The binder, an antibody Fv, covered a patch of helices and adjoining loops on a bacterial response regulatory domain-containing protein, where hydrophobic side chains lay beside a lysine and a polar loop.

Target: MNVLIVDDALVIRKNLTKFFNNLGHKVLSEAKNGAEAVVLCKTINEKIDLITMDITMPEMDGIEATKLIKEILPDVNIIMITSHGQEELVSESLKVGAKNFVLKPITEEKLEHVIGTLYKEYAKEEDEELIDEA

Starting Fv: VH: EVQLLESGGGLVQPGGSLRLSCAASGFTFSDKIMAWVRQAPGKGLEWVSLLNGNRGQRYYADSVKGRFTISRDNSKNTLFLQMNRLRVEDTAVYFCVRVDNKGEGVFELWGRGTLVTVSS VL: DIQMTQSPSTLSASVGDRVTMTCRASQTIYNLLAWYQQKPGKAPKLLIYQASKLQSGIPSRFSGSGSGTEFTLTISSLQPDDVATYYCQQYLLFWTFGLGTKVEIK

Predicted complex (target, then binder):
Amino acid sequence: MNVLIVDDALVIRKNLTKFFNNLGHKVLSEAKNGAEAVVLCKTINEKIDLITMDITMPEMDGIEATKLIKEILPDVNIIMITSHGQEELVSESLKVGAKNFVLKPITEEKLEHVIGTLYKEYAKEEDEELIDEA
Amino acid sequence: EVQLLESGGGLVQPGGSLRLSCAASGFTFSDKIMAWVRQAPGKGLEWVSLLNGNRGQRYYADSVKGRFTISRDNSKNTLFLQMNRLRVEDTAVYFCVRVDNKGEGVFELWGRGTLVTVSS
Amino acid sequence: DIQMTQSPSTLSASVGDRVTMTCRASQTIYNLLAWYQQKPGKAPKLLIYQASKLQSGIPSRFSGSGSGTEFTLTISSLQPDDVATYYCQQYLLFWTFGLGTKVEIK
Repeated sequence: MNVLIVDDALVIRKNLTKFFNNLGHKVLSEAKNGAEAVVLCKTINEKIDLITMDITMPEMDGIEATKLIKEILPDVNIIMITSHGQEELVSESLKVGAKNFVLKPITEEKLEHVIGTLYKEYAKEEDEELIDEA
Repeated sequence: EVQLLESGGGLVQPGGSLRLSCAASGFTFSDKIMAWVRQAPGKGLEWVSLLNGNRGQRYYADSVKGRFTISRDNSKNTLFLQMNRLRVEDTAVYFCVRVDNKGEGVFELWGRGTLVTVSS
Repeated sequence: DIQMTQSPSTLSASVGDRVTMTCRASQTIYNLLAWYQQKPGKAPKLLIYQASKLQSGIPSRFSGSGSGTEFTLTISSLQPDDVATYYCQQYLLFWTFGLGTKVEIK
């Protein structure tokens, strides 16, 4: 999968990049706030399959970014990166189009699990489209 | 030299169709994000449409959705705008635009434009 | 839908004057604002992006400032070559231009 990482913390972006690379995925770019992420969604010339989106960020937060990104890329999968105690924010993010969430601390195993769920849905949709076109 | 050259403008009646072309030269076209921007005579600029190079995502202004189609032929380094069900309000100079390659999303290279006149 | 309002519509000044024009967004666009210059009969030219970053090859007498909803383009010393219409553009959500500020020399 082609991945965009959105988080204001450099250490978190580095860890996520390492985890995605170890799992055989390509990190297309990184954004340090929601506004950069929205612009990248318009300007990255490769298909974005997955966005990891931190909920709380300076400037534009992850919920507002998710809402705008779903207007630009209606079919993109957005996974929220969240902390304990943010259940209302997670609920709001799902209402505006987020697909799922991962609770901090982020591990390669948590990320693999969430990606695995998306892979099953993605592979199912692809098979249905191929059958319909045949 | 880096250039964008529009063609295909002209006079057309309301309800008619017209296809604009934009010939690109002096740069690698196939992976560039391209756009159309128009300017009615004596008026301001209006973004019309945008096309990503590799993923083929198309975006349209609300004023042209369902009537205009953006496309490209990478083998000919050419961008197109198919304009159907034209209205008097579509009268404008149409500019071909290349979006920057730095991830900003701004319109860095512009052609000279081609005039489309929609009149009875 | 993000609307952009430019003022003034027309501005007259003498060569050497400091010229200031403004652009207002209907909602925050952070720093995602560009300025374009268009001379009569010519295509627009990008001057400034990210509200304040000067495009390569643009004279340093041009500067931009602002964030959020209020933005300013300044020409520190107006030159005859600067007679043009100036457009602001938001690029946060799709692309929307202002109606332009026409700069003239007295």

Every structure and effect described here was predicted, and none rests on a binding measurement. Numbering is sequential along each chain; binder residues carry VH or VL, and unprefixed residues belong to the target.

At the start, VL covered A35, V38, V39, M60, L68 and I72, and its CDR3 backbone hydrogen-bonded to K42. VH lay mainly against T43 and the loop around N45. Each variant was compared with the parent, the best design up to that point.

## Variant 1: VL Y91S, VL L92M, VL L93W

In the parent, VL Y91 and VL L92 made backbone hydrogen bonds to K42. VL L92 also touched A35, V38 and M60, while VL L93 met L68 and I72. The calculation strongly disfavored these swaps. No reliable pose emerged, so contacts could not explain the result.

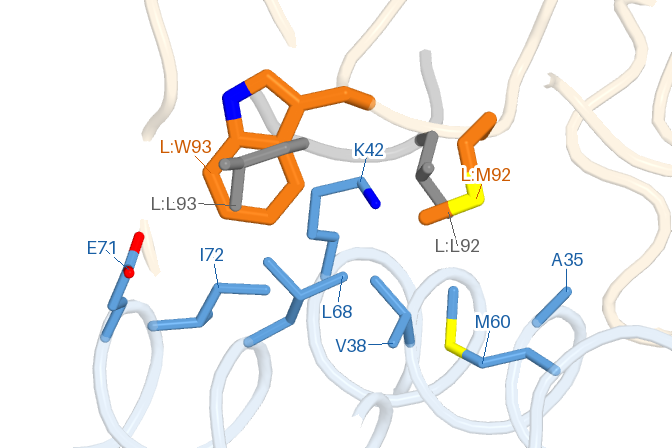
VL L92M and VL L93W are shown near V38, M60, L68 and I72, with old side chains gray, new ones orange and target residues blue. Dashes in these pictures mark polar contacts in a single prediction; the discussion ignores those that don't recur across predictions.

## Variant 2: VH I33F

VH I33 rested against T43 and N45. Phenylalanine here was predicted to impair binding. The ring added contacts with K42 and I44, but among other shifts, VL F94 lost its backbone bond to K42 and VL Y30 left A35. The extra bulk may have unsettled VL.

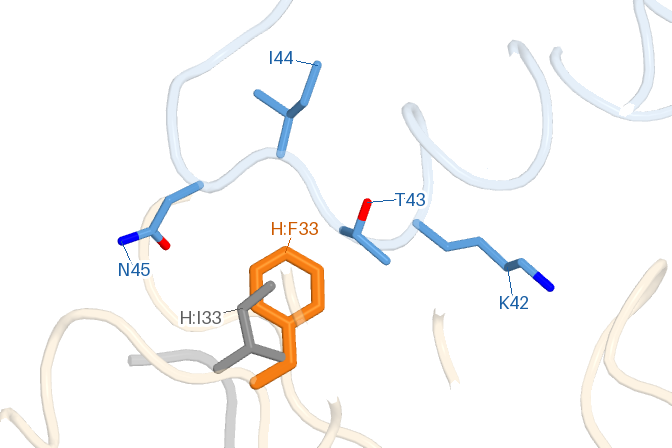
VH I33F is shown beside K42, T43, I44 and N45.

## Variant 3: VH N52I, VL L32I, VL L92F

VH N52 only grazed the stretch from K42 to N45, VL L32 touched V39, and VL L92 covered A35, V38 and M60. This combination was disfavored by the calculation. VH I52 packed against K42 and N45, VL I32 kept V39, and VL F92 additionally reached L68. These gains left the decline unexplained.

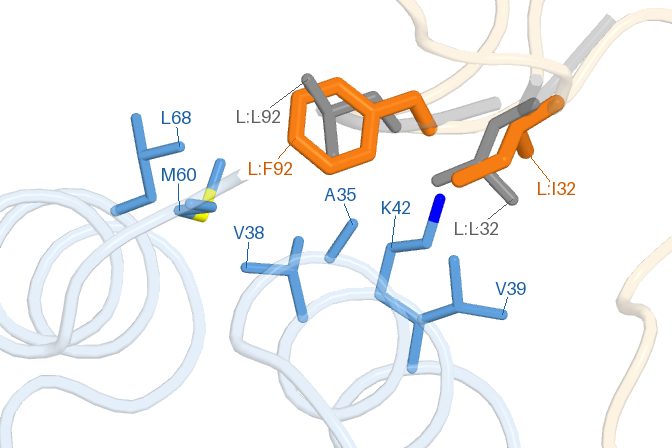
VL L92F and VL L32I are shown with A35, V38, V39, M60 and L68.

## Variant 4: VH N52D, VL Y30F, VL L93F

VH N52 sat loosely by the N45 loop, VL Y30 touched A35, E59 and M60, and VL L93 met L68 and I72. Together the swaps were predicted to impair binding severely. The complex had no dependable pose, and no single swap could be blamed.

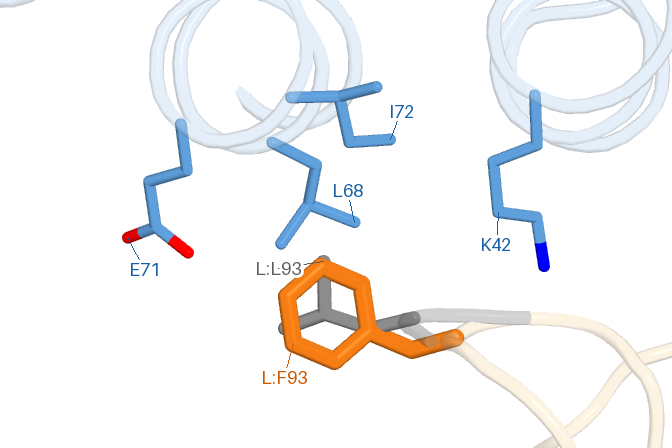
VL L93F is shown with K42, L68, E71 and I72.

## Variant 5: VH R55Q, VH Y59F, VL L93F

VH R55 hydrogen-bonded to the C41 and N45 backbones and lay along N45, E46 and K47. VH Y59 touched I72 and bonded to its backbone, while VL L93 contacted L68 and I72. The calculation favored this variant, which became the parent.

VH Q55 made no lasting contact. VH F59 gave up the hydrogen bond but lay against K42 and I72, and VL F93 spanned L68, E71 and I72. Nearby, VH Q57 reached L73 and VL F94 reached I72. Aromatic packing around I72 plausibly outweighed the lost polar bonds, although no swap was tested alone.

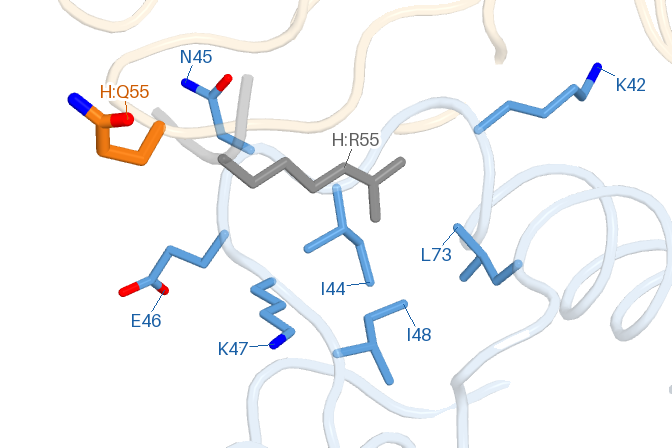
VH R55Q is shown beside N45, E46 and K47.

## Variant 6: VL F93Y

VL F93 lay across L68, E71 and I72. Adding a hydroxyl was predicted to impair binding. Tyrosine kept L68 and I72 and traded packing against E71 for a hydrogen bond, which perhaps did not repay the cost of stripping water from the polar groups.

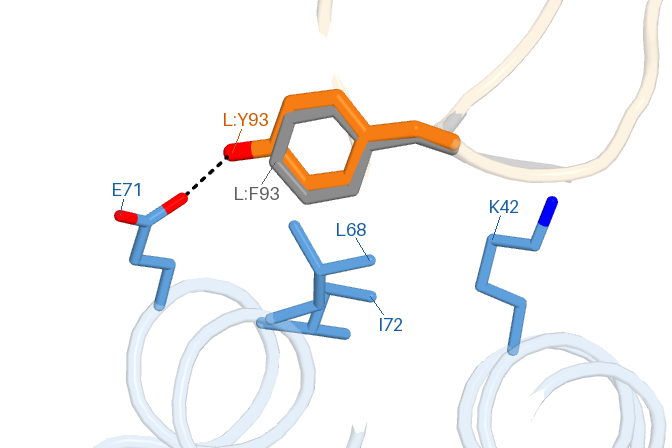
VL F93Y is shown with L68, E71 and I72.

## Variant 7: VL F94V

VL F94 touched I72 and bonded to K42 through its backbone. Valine was strongly disfavored by the calculation. The backbone bond survived and VH I33 gained contact with N45, but the I72 contact vanished and VH Q57 left L73. The short side chain probably could not complete the hydrophobic cover over I72.

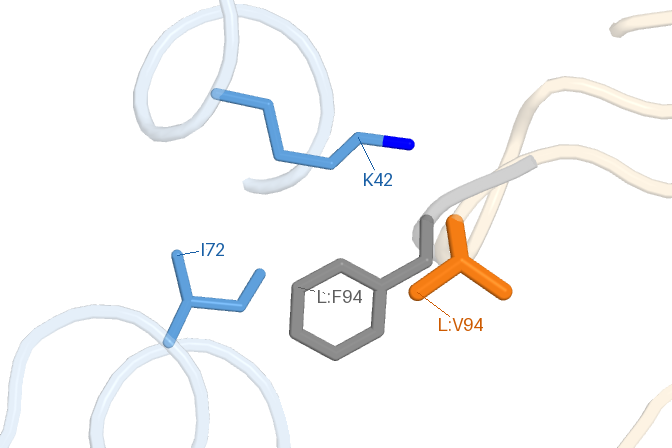
VL F94V is shown with K42 and I72.

## Variant 8: VH N52K

In this parent, VH N52 touched N45 and hydrogen-bonded to the I44 backbone. Lysine was predicted to improve binding and was carried forward. It bonded to the backbones of C41 and I44 and packed along K42, I44 and N45. VH Q57 meanwhile exchanged its L73 contact for a bond to the I72 backbone. Lysine's length likely brought its charged amine within reach of backbone carbonyls where the helix ended.

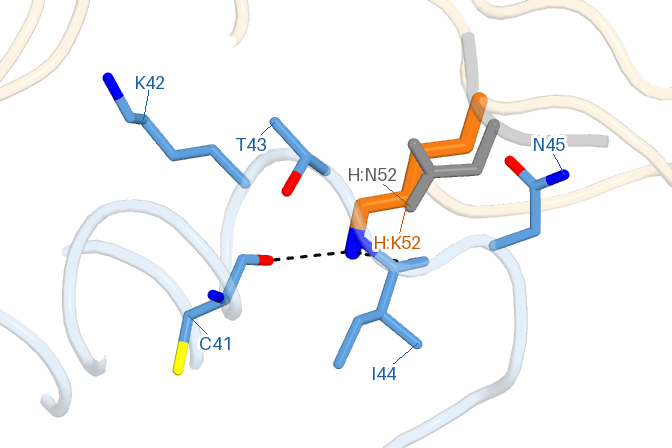
VH N52K is shown with C41, K42, I44 and N45.

## Variant 9: VL W95Y

VL W95 leaned against K42. The calculation disfavored tyrosine in its place. The smaller ring still met K42, but VH F59 lost its packing there and VL F94 lost its backbone bond. The broad indole may have held K42 in position for these neighbors.

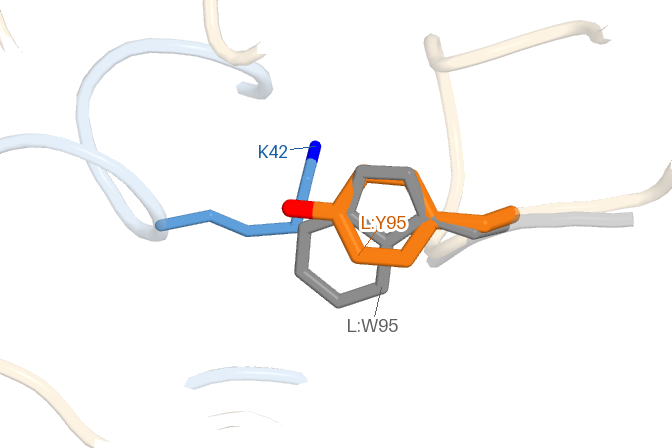
VL W95Y is shown beside K42.

## Variant 10: VL Y91W

VL Y91 engaged K42 through a backbone hydrogen bond. Predicted binding was greatly impaired by this swap. Tryptophan kept the bond and reached V39, but VL L32 lost its own V39 contact, suggesting that the larger ring crowded its neighbor.

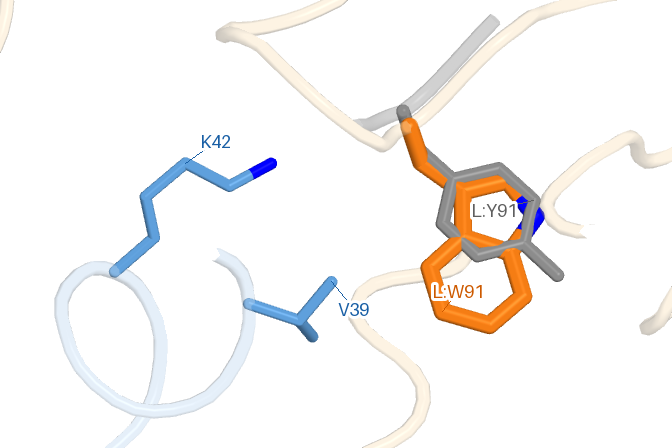
VL Y91W is shown with V39 and K42.

## Variant 11: VH D100S, VL Y30I, VL F94N

VH D100 had no persistent target contact, VL Y30 covered A35, E59 and M60, and VL F94 engaged K42 and I72. The calculation heavily disfavored the set and gave no trustworthy pose. Losing the VL F94 ring may have contributed, as with valine, but that effect was not isolated.

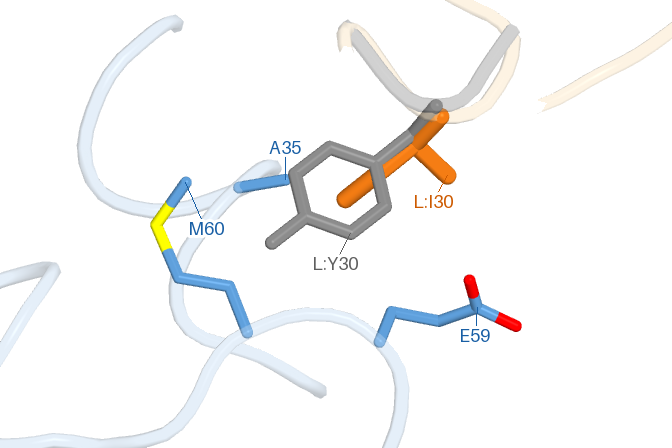
VL Y30I is shown with A35, E59 and M60.

## Variant 12: VH L50R, VH F59V, VH N101L

VH L50 brushed K42, VH F59 lay against K42 and I72, and VH N101 had no stable contact. These swaps were predicted to impair binding sharply. Without a reliable pose, charge repulsion between the arginine and K42 and lost aromatic packing remained only possible explanations.

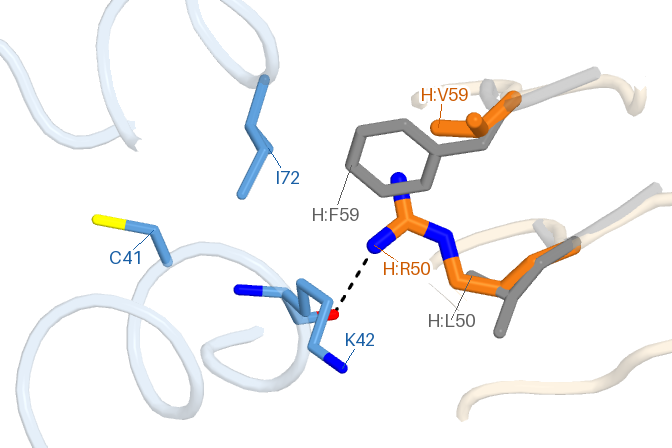
VH F59V and VH L50R are shown with C41, K42 and I72.

## Variant 13: VH N54E

VH N54 made only glancing contact with N45. Glutamate left predicted binding essentially unchanged, and the parent was retained. The new residue also just skimmed N45, so this position probably contributed little.

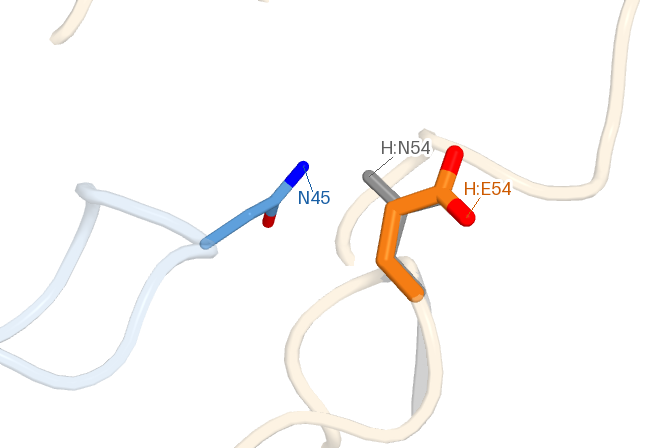
VH N54E is shown near N45.

## Variant 14: VH K52D, VH G53R, VL F93A

VH K52 bonded to the C41 and I44 backbones, the VH G53 backbone bonded to N45, and VL F93 covered L68, E71 and I72. This variant was strongly disfavored by the calculation and could not be placed with confidence. Aspartate cannot donate lysine's hydrogen bonds, arginine needs more room than glycine, and alanine buries little surface; any of these could have mattered.

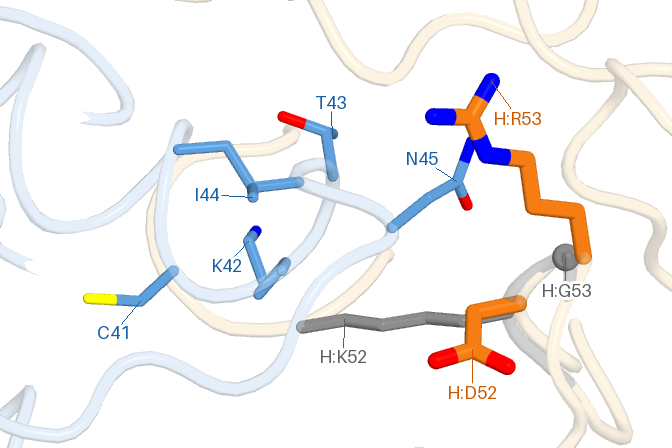
VH K52D and VH G53R are shown with C41, K42, I44 and N45.

## Variant 15: VH I33F, VH G103K, VL F93L

VH I33 touched T43, VH G103 grazed V39 and T43, and VL F93 spanned L68, E71 and I72. A large impairment of binding was predicted. VH F33 added N45, VH K103 found no steady partner, and VL L93 kept the same neighbors. VH CDR3 gained packing against T43 and V39, but VH D31 and VH Q57 lost their bonds to N45 and I72, respectively, and VH F59 left K42. The swaps may jointly have shifted VH away from more useful contacts.

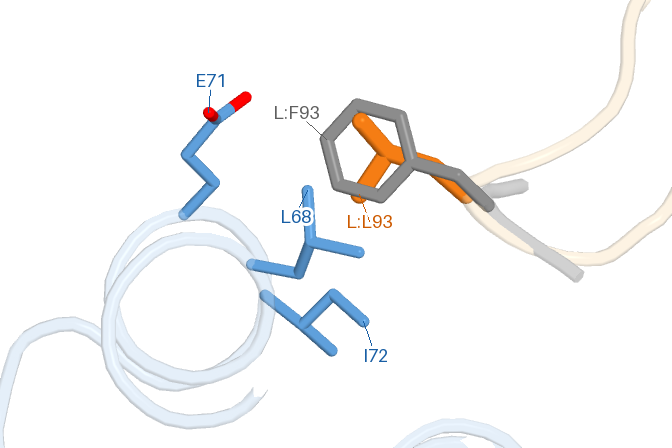
VL F93L is shown with L68, E71 and I72.

## The final design and the target's preferences

The best design was variant 8, carrying VH N52K, VH R55Q, VH Y59F and VL L93F. The calculation strongly favored it over the start and modelled its interface with confidence.

Final Fv: VH: EVQLLESGGGLVQPGGSLRLSCAASGFTFSDKIMAWVRQAPGKGLEWVSLLKGNQGQRFYADSVKGRFTISRDNSKNTLFLQMNRLRVEDTAVYFCVRVDNKGEGVFELWGRGTLVTVSS VL: DIQMTQSPSTLSASVGDRVTMTCRASQTIYNLLAWYQQKPGKAPKLLIYQASKLQSGIPSRFSGSGSGTEFTLTISSLQPDDVATYYCQQYLFFWTFGLGTKVEIK

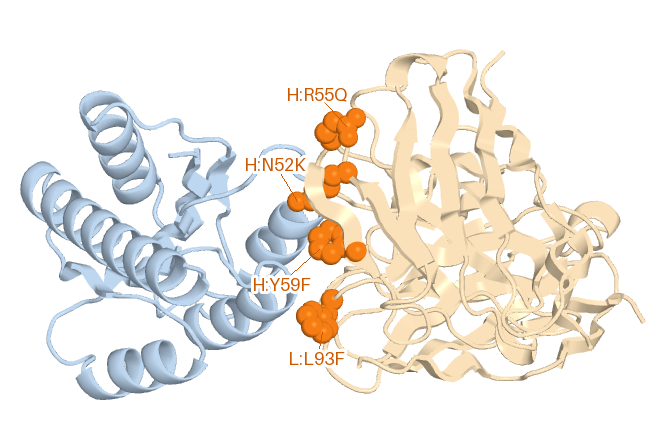
The whole final complex is shown with the target pale blue, the binder pale orange and side chains that differ from the start as orange spheres.

The predictions favored a binder that surrounded K42, with backbone hydrogen bonds from VL Y91, VL L92 and VL F94 and a broad tryptophan at VL 95. Around I72 they favored phenylalanines at VL 93, VL 94 and VH 59, although the last was introduced only alongside other swaps. At the polar loop they favored a long hydrogen-bond donor, VH K52, reaching the C41 and I44 backbones, while the VH D31 and VH G53 backbones held N45. VL Y30, VL L32 and VL L92 supplied hydrophobic cover for A35, V38, V39 and M60.

The predictions argued against larger rings at VH 33 and VL 91, a hydroxyl at VL 93, and smaller side chains at VL 94 and VL 95. Added contacts were generally not favored when they cost established ones around K42 or V39.